Scientist: The binder covers a mostly helical surface, with adjoining loop residues, on a Nif11 domain-containing protein from Pseudomonadota.

The target sequence is: MSVESAKAYINRMRTDEAFRHTVNEGSEDEAASWALLKEHGYEFSMTEFRQAQDEIYAENGITPL

The starting antibody Fv is: VH: EVQLVQSGAEVKKPGESLKISCKGSGYTFTNYWIGWVRQMPGKGLEWMGIIYPGNSDTRYSPSFQGQVTISADKSITTAYLQWSSLKASDTAMYYCARDRLLDLAFIADLWGQGTLVTVSS VL: DIVMTQTPLSSPVTLGQPASISCRSSQSVVIFDRIQELSWLQQRPGQPPRLLIYEASNRVSGVPDRFSGSGAGTDFTLKISRVEAEDVGVYYCMQTRRGPATFGGGTKVEIK

A model of the two together, with the target as the first chain:
């Protein structure tokens, strides 16, 4: 589990359209979503995900909501 | 099963305080942002702000900063919208909405039923 | 703030005929060069909003395939290929690219 794993996940969501659609189609089933991420080698907490998201937004000059 | 259930309609007078609630059930409450949206009578939708109940990170639209308080109690899976002193112009329907899990932006995939707040003399 | 402009304001439609709703943003709603942070919501009379389309063109599970979204950047369209009675309501576009999130003014779809 790490912020770096969460960053890797977010960067894949940014660049891999097929992966993004697969994750989004499963988003209503929380357990399946976490299992899918683990199968692809991504392990992180929601705290790590939110930190990674904030860091990537800052790196790209994006104003968050 | 998965739902946001809001507190009931309110009839208040100007100057009174109010706290309305949005209870999440059927999902892991601390994993999702909850947003608040105002709809004035006969008008469209307005974004008010958002909270992440996992750590209480709270962000307001500039138009609502200092006008309301958004909070959450994760132990009872409930988000709140609160006024210290209501105005007649606060008369509106108020919705809570949930972001999709692990989303890059706020995608409001689940909405509460709304809470009608009427403020009149 | 990003201003979202919807047209038409009202769309009276004969049952079984198509409807088309336009949404234009004052600034690009694209994030990371490719992801359209544009959603379409449906609000039936007396009901809360309901998500139909996210990322401009992706239907939410359970949304009929007669609903389709298209567009990029600043110009977006929601189409209903064959309007049914249950489609009566107000449709909103919503951008979440830049805080604060903002909505279009709404388009009322009604049966004539």
């Amino acid at each position: 589990m790490s912020v770096e794993s969460a960053k890797a996940y977010i960067n894949r969501m940014r660049t891999d359209e097929a992966f993004r659609h697969t994750v989004n189609e499963g988003s209503e089933d929380e357990a399946a979503s976490w299992a899918l991420l683990k199968e692809h080698g991504y392990e992180f907490s929601m705290t790590e995900f939110r930190q990674a998201q904030d860091e990537i937004y800052a790196e790209n000059g994006i104003t968050p909501l | 099963e998965v739902q946001l259930v809001q507190s009931g309609a309110e009839v208040k007078k100007p100057g009174e305080s109010l706290k309305i609630s949005c209870k999440g059930s059927g999902y892991t409450f601390t994993n999702y942002w909850i947003g608040w949206v105002r709809q004035m009578p006969g008008k469209g939708l307005e974004w008010m702000g958002i909270i992440y109940p996992g750590n209480s990170d709270t962000r307001y639209s500039p138009s609502f900063q200092g006008q309301v308080t958004i909070s959450a109690d994760k132990s009872i899976t409930t988000a709140y919208l609160q006024w210290s002193s209501l105005k007649a112009s606060d008369t509106a329907m108020y919705y809570c909405a949930r972001d999709r899990l692990l989303d890059l932006a706020f995608i409001a995939d689940l909405w509460g039923q709304g809470t009608l707040v009427t403020v009149s003399s | 703030d990003i201003v979202m402009t919807q047209t038409p304001l009202s769309s009276p439609v004969t049952l079984g005929q198509p409807a088309s709703i336009s949404c234009r943003s004052s600034q690009s709603v694209v994030i990371f060069d490719r992801i359209q942070e544009l959603s379409w919501l449906q609000q039936r009379p007396g009901q809360p909003p309901r998500l139909l389309i996210y990322e401009a063109s992706n239907r939410v599970s359970g949304v009929p395939d007669r609903f389709s979204g298209s567009g990029a950047g600043t110009d977006f369209t929601l189409k209903i290929s064959r309007v049914e009675a249950e489609d009566v309501g107000v449709y909103y576009c919503m951008q979440t690219r830049r805080g604060p999130a903002t909505f279009g003014g709404g388009t009322k779809v009604e049966i004539k």

Numbering is sequential along each chain, and antibody residues carry a VH or VL label. What is our evidence?

Colleague: Every structure and binding outcome here is computed, not measured.

Scientist: What does VH N31Y do in CDR-H1?

Colleague: It is predicted to impair binding. Asparagine hydrogen-bonds to target E30 and rests against M46, whereas tyrosine lies against E30 and W34 without that bond. Losing the polar contact may be the cost, though contacts also shift elsewhere. The starting design remains the incumbent, our best so far.

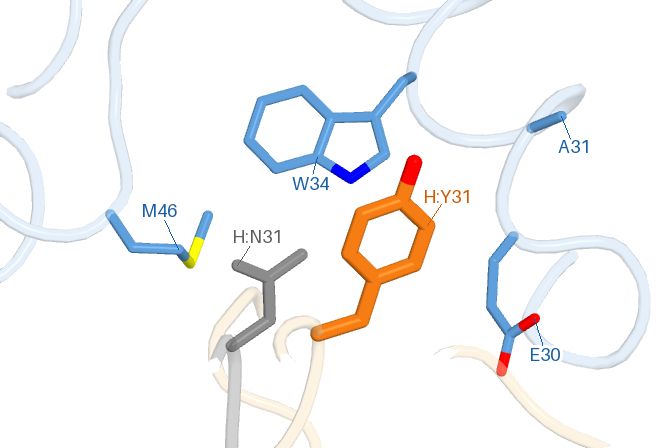
VH N31Y is shown with the old side chain gray, the new one orange, and target E30, A31, W34 and M46 blue. These views use one predicted model apiece and draw its polar contacts as dashes; the description keeps to bonds found in a majority of the models.

Scientist: And VH D103G, in CDR-H3?

Colleague: The modelled interaction gets stronger, and this variant becomes the incumbent. The contacts don't explain why, since a backbone hydrogen bond to target Q53 gives way to faint contact with F49 and Q53. Perhaps glycine relieves crowding or lets the loop bend more comfortably.

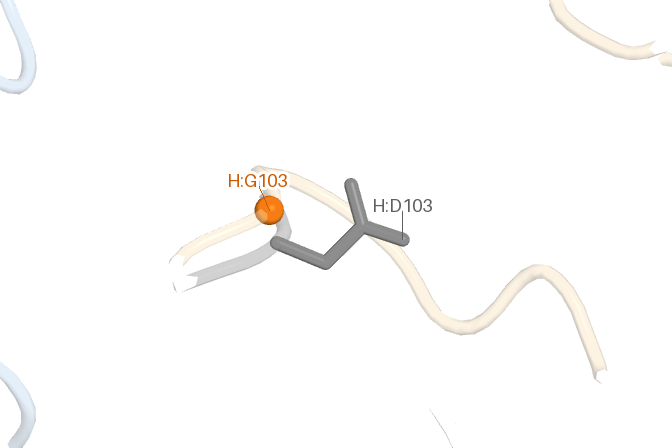
The site of VH D103G is shown close up.

Scientist: How about VL R97Y, in CDR-L3?

Colleague: That is predicted to be neutral, so arginine stays. It only grazes target G61, I62 and T63, and tyrosine likewise skims I62 and T63. New contacts elsewhere, including a salt bridge from VH R59 to target D54, bring no net advantage.

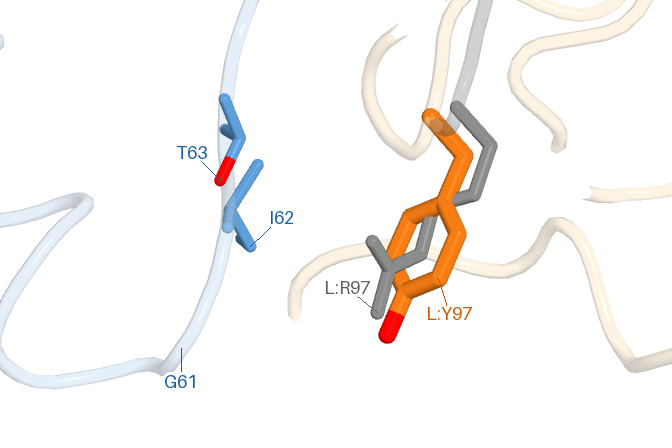
VL R97Y appears with target G61, I62 and T63.

Scientist: What happens with VH L104I, in CDR-H3?

Colleague: It is predicted to be strongly deleterious. Leucine nestles against target M13 and R14, while its backbone hydrogen-bonds to Y57. Isoleucine keeps the M13 and Y57 contacts but loses R14, and VH N31 loses its bonds to target E30 and R50. Branching nearer the backbone may fit poorly and displace neighbouring loops.

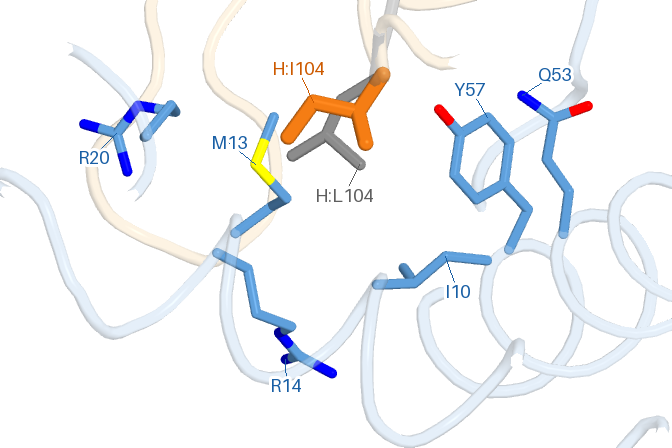
VH L104I is drawn among target residues including M13, R14 and Y57.

Scientist: And VH R59I, in CDR-H2?

Colleague: The modelled interaction gets much weaker. Arginine lightly brushes target P64 and L65. Isoleucine settles against P64, as do VH W33 and VH I50, but VH N31 again loses its bonds to target E30 and R50. Closer packing here may come at the expense of polar contacts elsewhere.

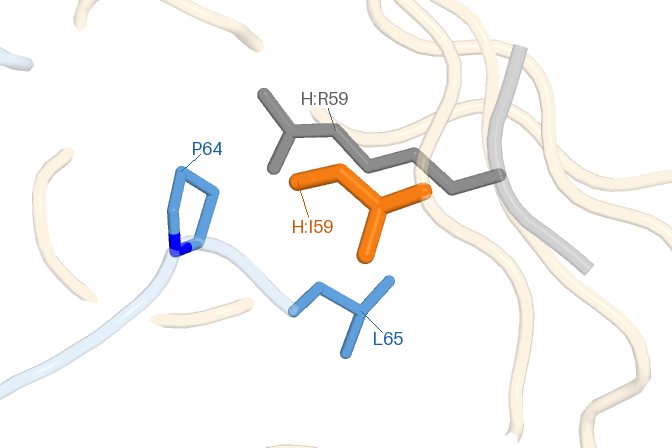
VH R59I is shown beside target P64 and L65.

Scientist: What about VL F32Y, in CDR-L1?

Colleague: Predicted binding is essentially unchanged, and the incumbent stands. Phenylalanine lies against target R14, I56, Y57, N60 and I62. Tyrosine retains all but Y57, suggesting that its ring does much the same job.

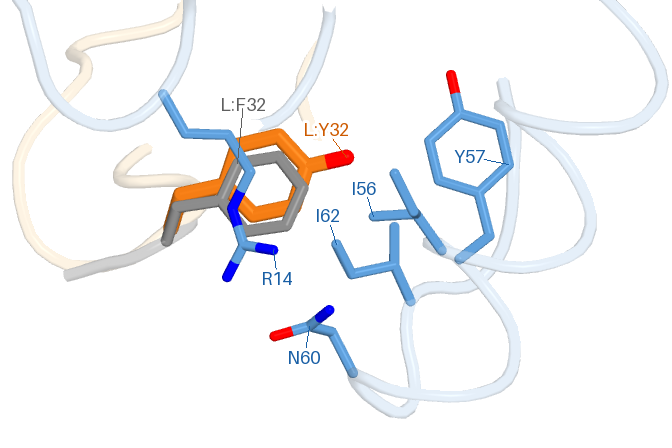
VL F32Y appears with target R14, I56, Y57, N60 and I62.

Scientist: How does VH D109P fare in CDR-H3?

Colleague: It is predicted to be beneficial and joins VH D103G in the incumbent. Aspartate has no steady target contact, and proline only grazes target E28, but the backbone of VH G103 now hydrogen-bonds to target Q53. Proline may help shape the loop, or removing a negative charge near E28 may help.

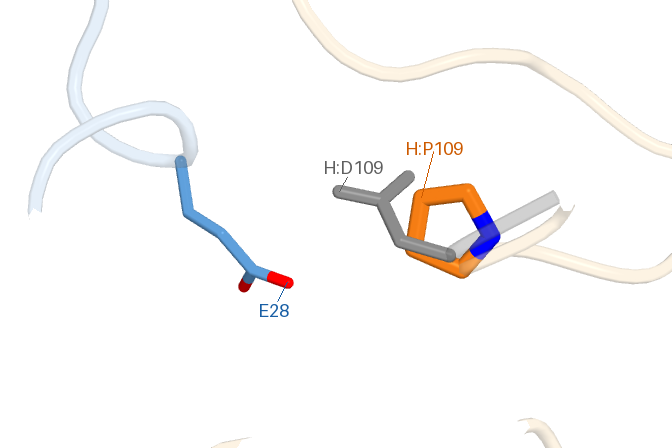
VH D109P is drawn with target E28.

Scientist: And VL R98K, in CDR-L3?

Colleague: This mutation is predicted to be neutral and isn't kept. Arginine skims target T63, while lysine skims T63 and L65. The charge is the same and the contact stays marginal.

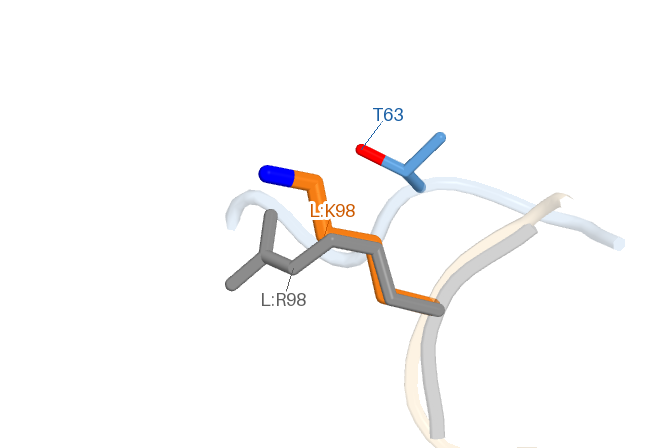
VL R98K is shown near target T63.

Scientist: What does VL F32M do?

Colleague: It weakens the modelled interaction. Methionine keeps phenylalanine's contacts with target R14 and Y57 but gives up I56, N60 and I62. A flexible chain apparently covers this patch less well than a broad ring.

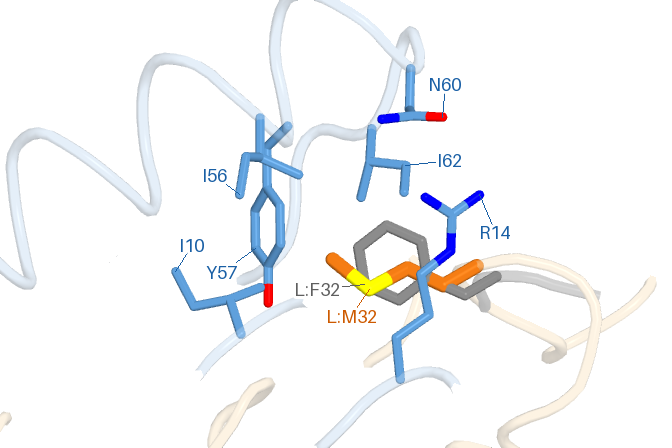
VL F32M appears with target I10, R14, I56, Y57, N60 and I62.

Scientist: How about VH G103T?

Colleague: Threonine is predicted to impair binding. Glycine's backbone bond to target Q53 disappears, leaving glancing contacts with N24, F49 and Q53, and VH R100 rearranges its hydrogen bonds. Since aspartate also trails glycine, this position probably needs a very small or flexible residue.

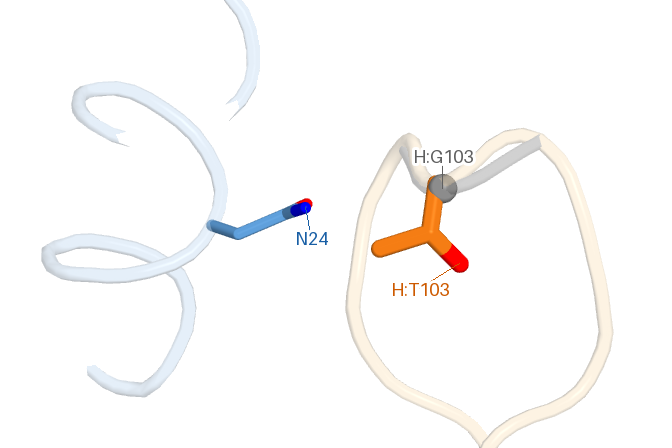
VH G103T is drawn with target N24.

Scientist: And VL F32V?

Colleague: That variant is predicted to be deleterious. Of the ring's partners, valine keeps only target R14. Taken with methionine and tyrosine, this suggests that an aromatic surface matters beyond hydrophobicity alone.

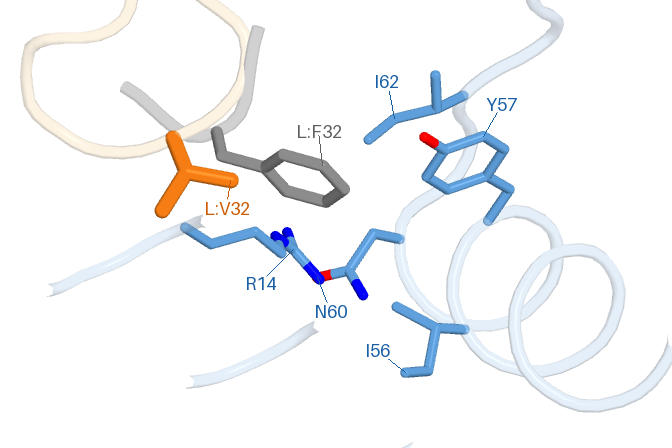
VL F32V is shown with target R14, I56, Y57, N60 and I62.

Scientist: What comes of VL A101V, in CDR-L3?

Colleague: The modelled interaction holds about level, so alanine stays. Valine turns a faint touch on target L65 into proper packing, but that residue already has several antibody partners, so another may add little.

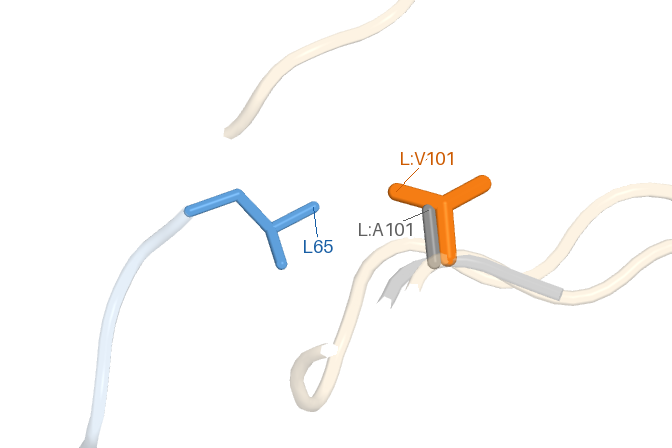
VL A101V appears beside target L65.

Scientist: And VH L101S, in CDR-H3?

Colleague: Here the modelled interaction gets weaker. Leucine rests against target E30 and M46. Serine keeps M46 and adds a backbone bond to target R50, but loses E30. VH N31 also loses its bond to E30, and VH L102 its packing against target Y9. Leucine's bulk may support this whole region.

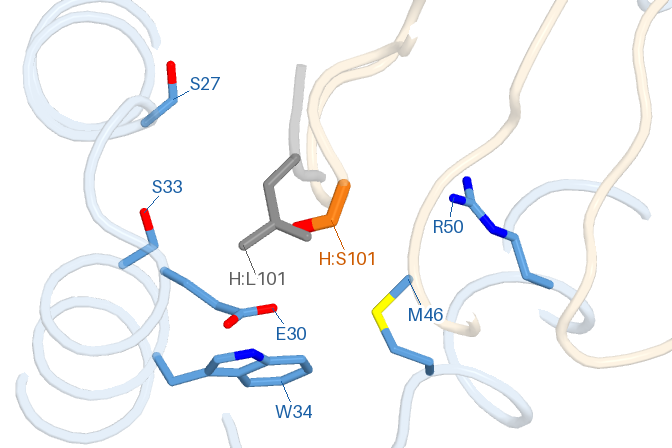
VH L101S is drawn with target S27, E30, S33, W34, M46 and R50.

Scientist: What about VL R98L?

Colleague: It is predicted to be neutral, leaving the incumbent in place. Leucine brushes target G61 and T63, where arginine brushes T63, and VH F106 loses its packing against target L65. Positive charge seems dispensable at VL position 98.

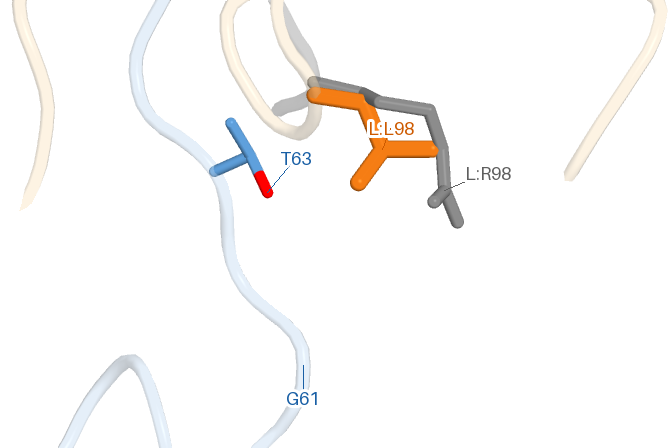
VL R98L is shown near target G61 and T63.

Scientist: How does VH L104E fare?

Colleague: Glutamate is predicted to impair binding. It forms a salt bridge with target R14 and both hydrogen-bonds to and leans on Y57, but leucine's packing against M13 and R14 is gone. VL F32 also loses target I56 and N60. Together with isoleucine, this suggests that leucine's particular nonpolar shape matters more than a charge pair.

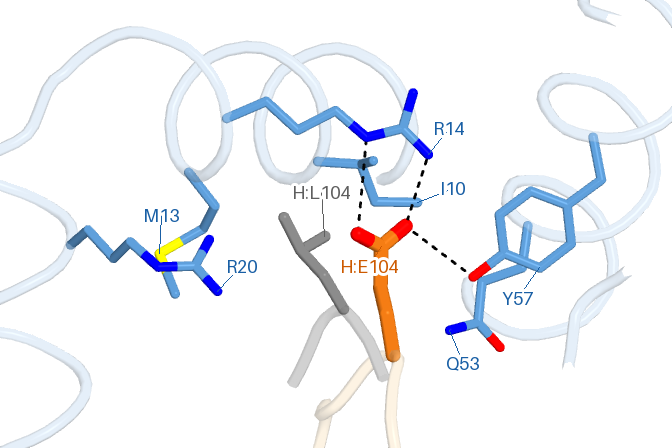
VH L104E appears among target residues including M13, R14 and Y57.

Scientist: And VH F106R, in CDR-H3?

Colleague: The mutation is predicted to be deleterious. Both side chains lie against target L65, so the contacts offer no clear explanation. Placing a charge beside that nonpolar residue may be costly.

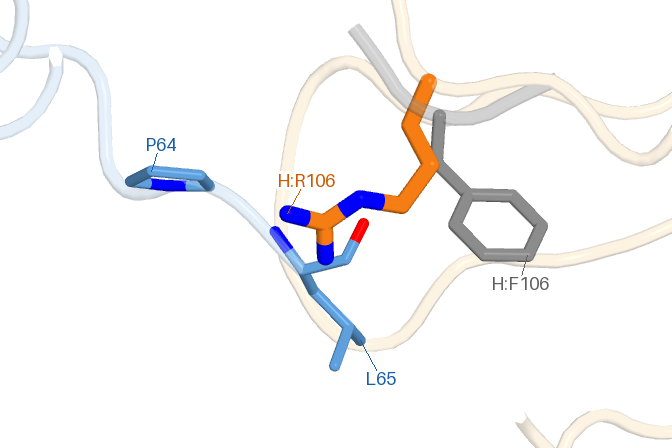
VH F106R is drawn with target P64 and L65.

Scientist: Which design comes out best overall?

Colleague: The one carrying VH D103G and VH D109P. Its modelled interaction is much stronger than the starting design's, and its interface is predicted with confidence.

Its sequence is: VH: EVQLVQSGAEVKKPGESLKISCKGSGYTFTNYWIGWVRQMPGKGLEWMGIIYPGNSDTRYSPSFQGQVTISADKSITTAYLQWSSLKASDTAMYYCARDRLLGLAFIAPLWGQGTLVTVSS VL: DIVMTQTPLSSPVTLGQPASISCRSSQSVVIFDRIQELSWLQQRPGQPPRLLIYEASNRVSGVPDRFSGSGAGTDFTLKISRVEAEDVGVYYCMQTRRGPATFGGGTKVEIK

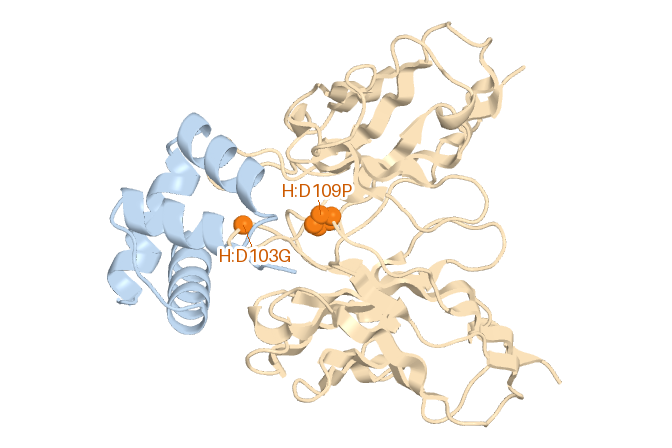
The whole complex is shown with the target pale blue, the binder pale orange, and VH D103G and VH D109P marked by orange spheres.

Scientist: So what does this target want from a binder?

Colleague: The predictions favor a largely hydrophobic CDR-H3. VH L101 meets target E30 and M46, VH L104 meets target M13 and R14, and VH F106 meets target L65. VH L102 sits among target Y9, W34, F44, M46 and F49, though no variant tests it. Glycine at VH 103 and proline at VH 109 are preferred, possibly for loop shape.

Around that core, they favor an aromatic ring at VL 32, asparagine at VH 31 bonding to target E30, and arginine over isoleucine at VH 59. VL positions 97, 98 and 101 tolerate the mutations tried, without gain.

For predicted binding, avoid isoleucine or glutamate at VH 104, added bulk at VH 103, serine at VH 101, arginine at VH 106 and loss of the VL 32 ring. Weigh any new contact against what it disturbs across the rest of the interface.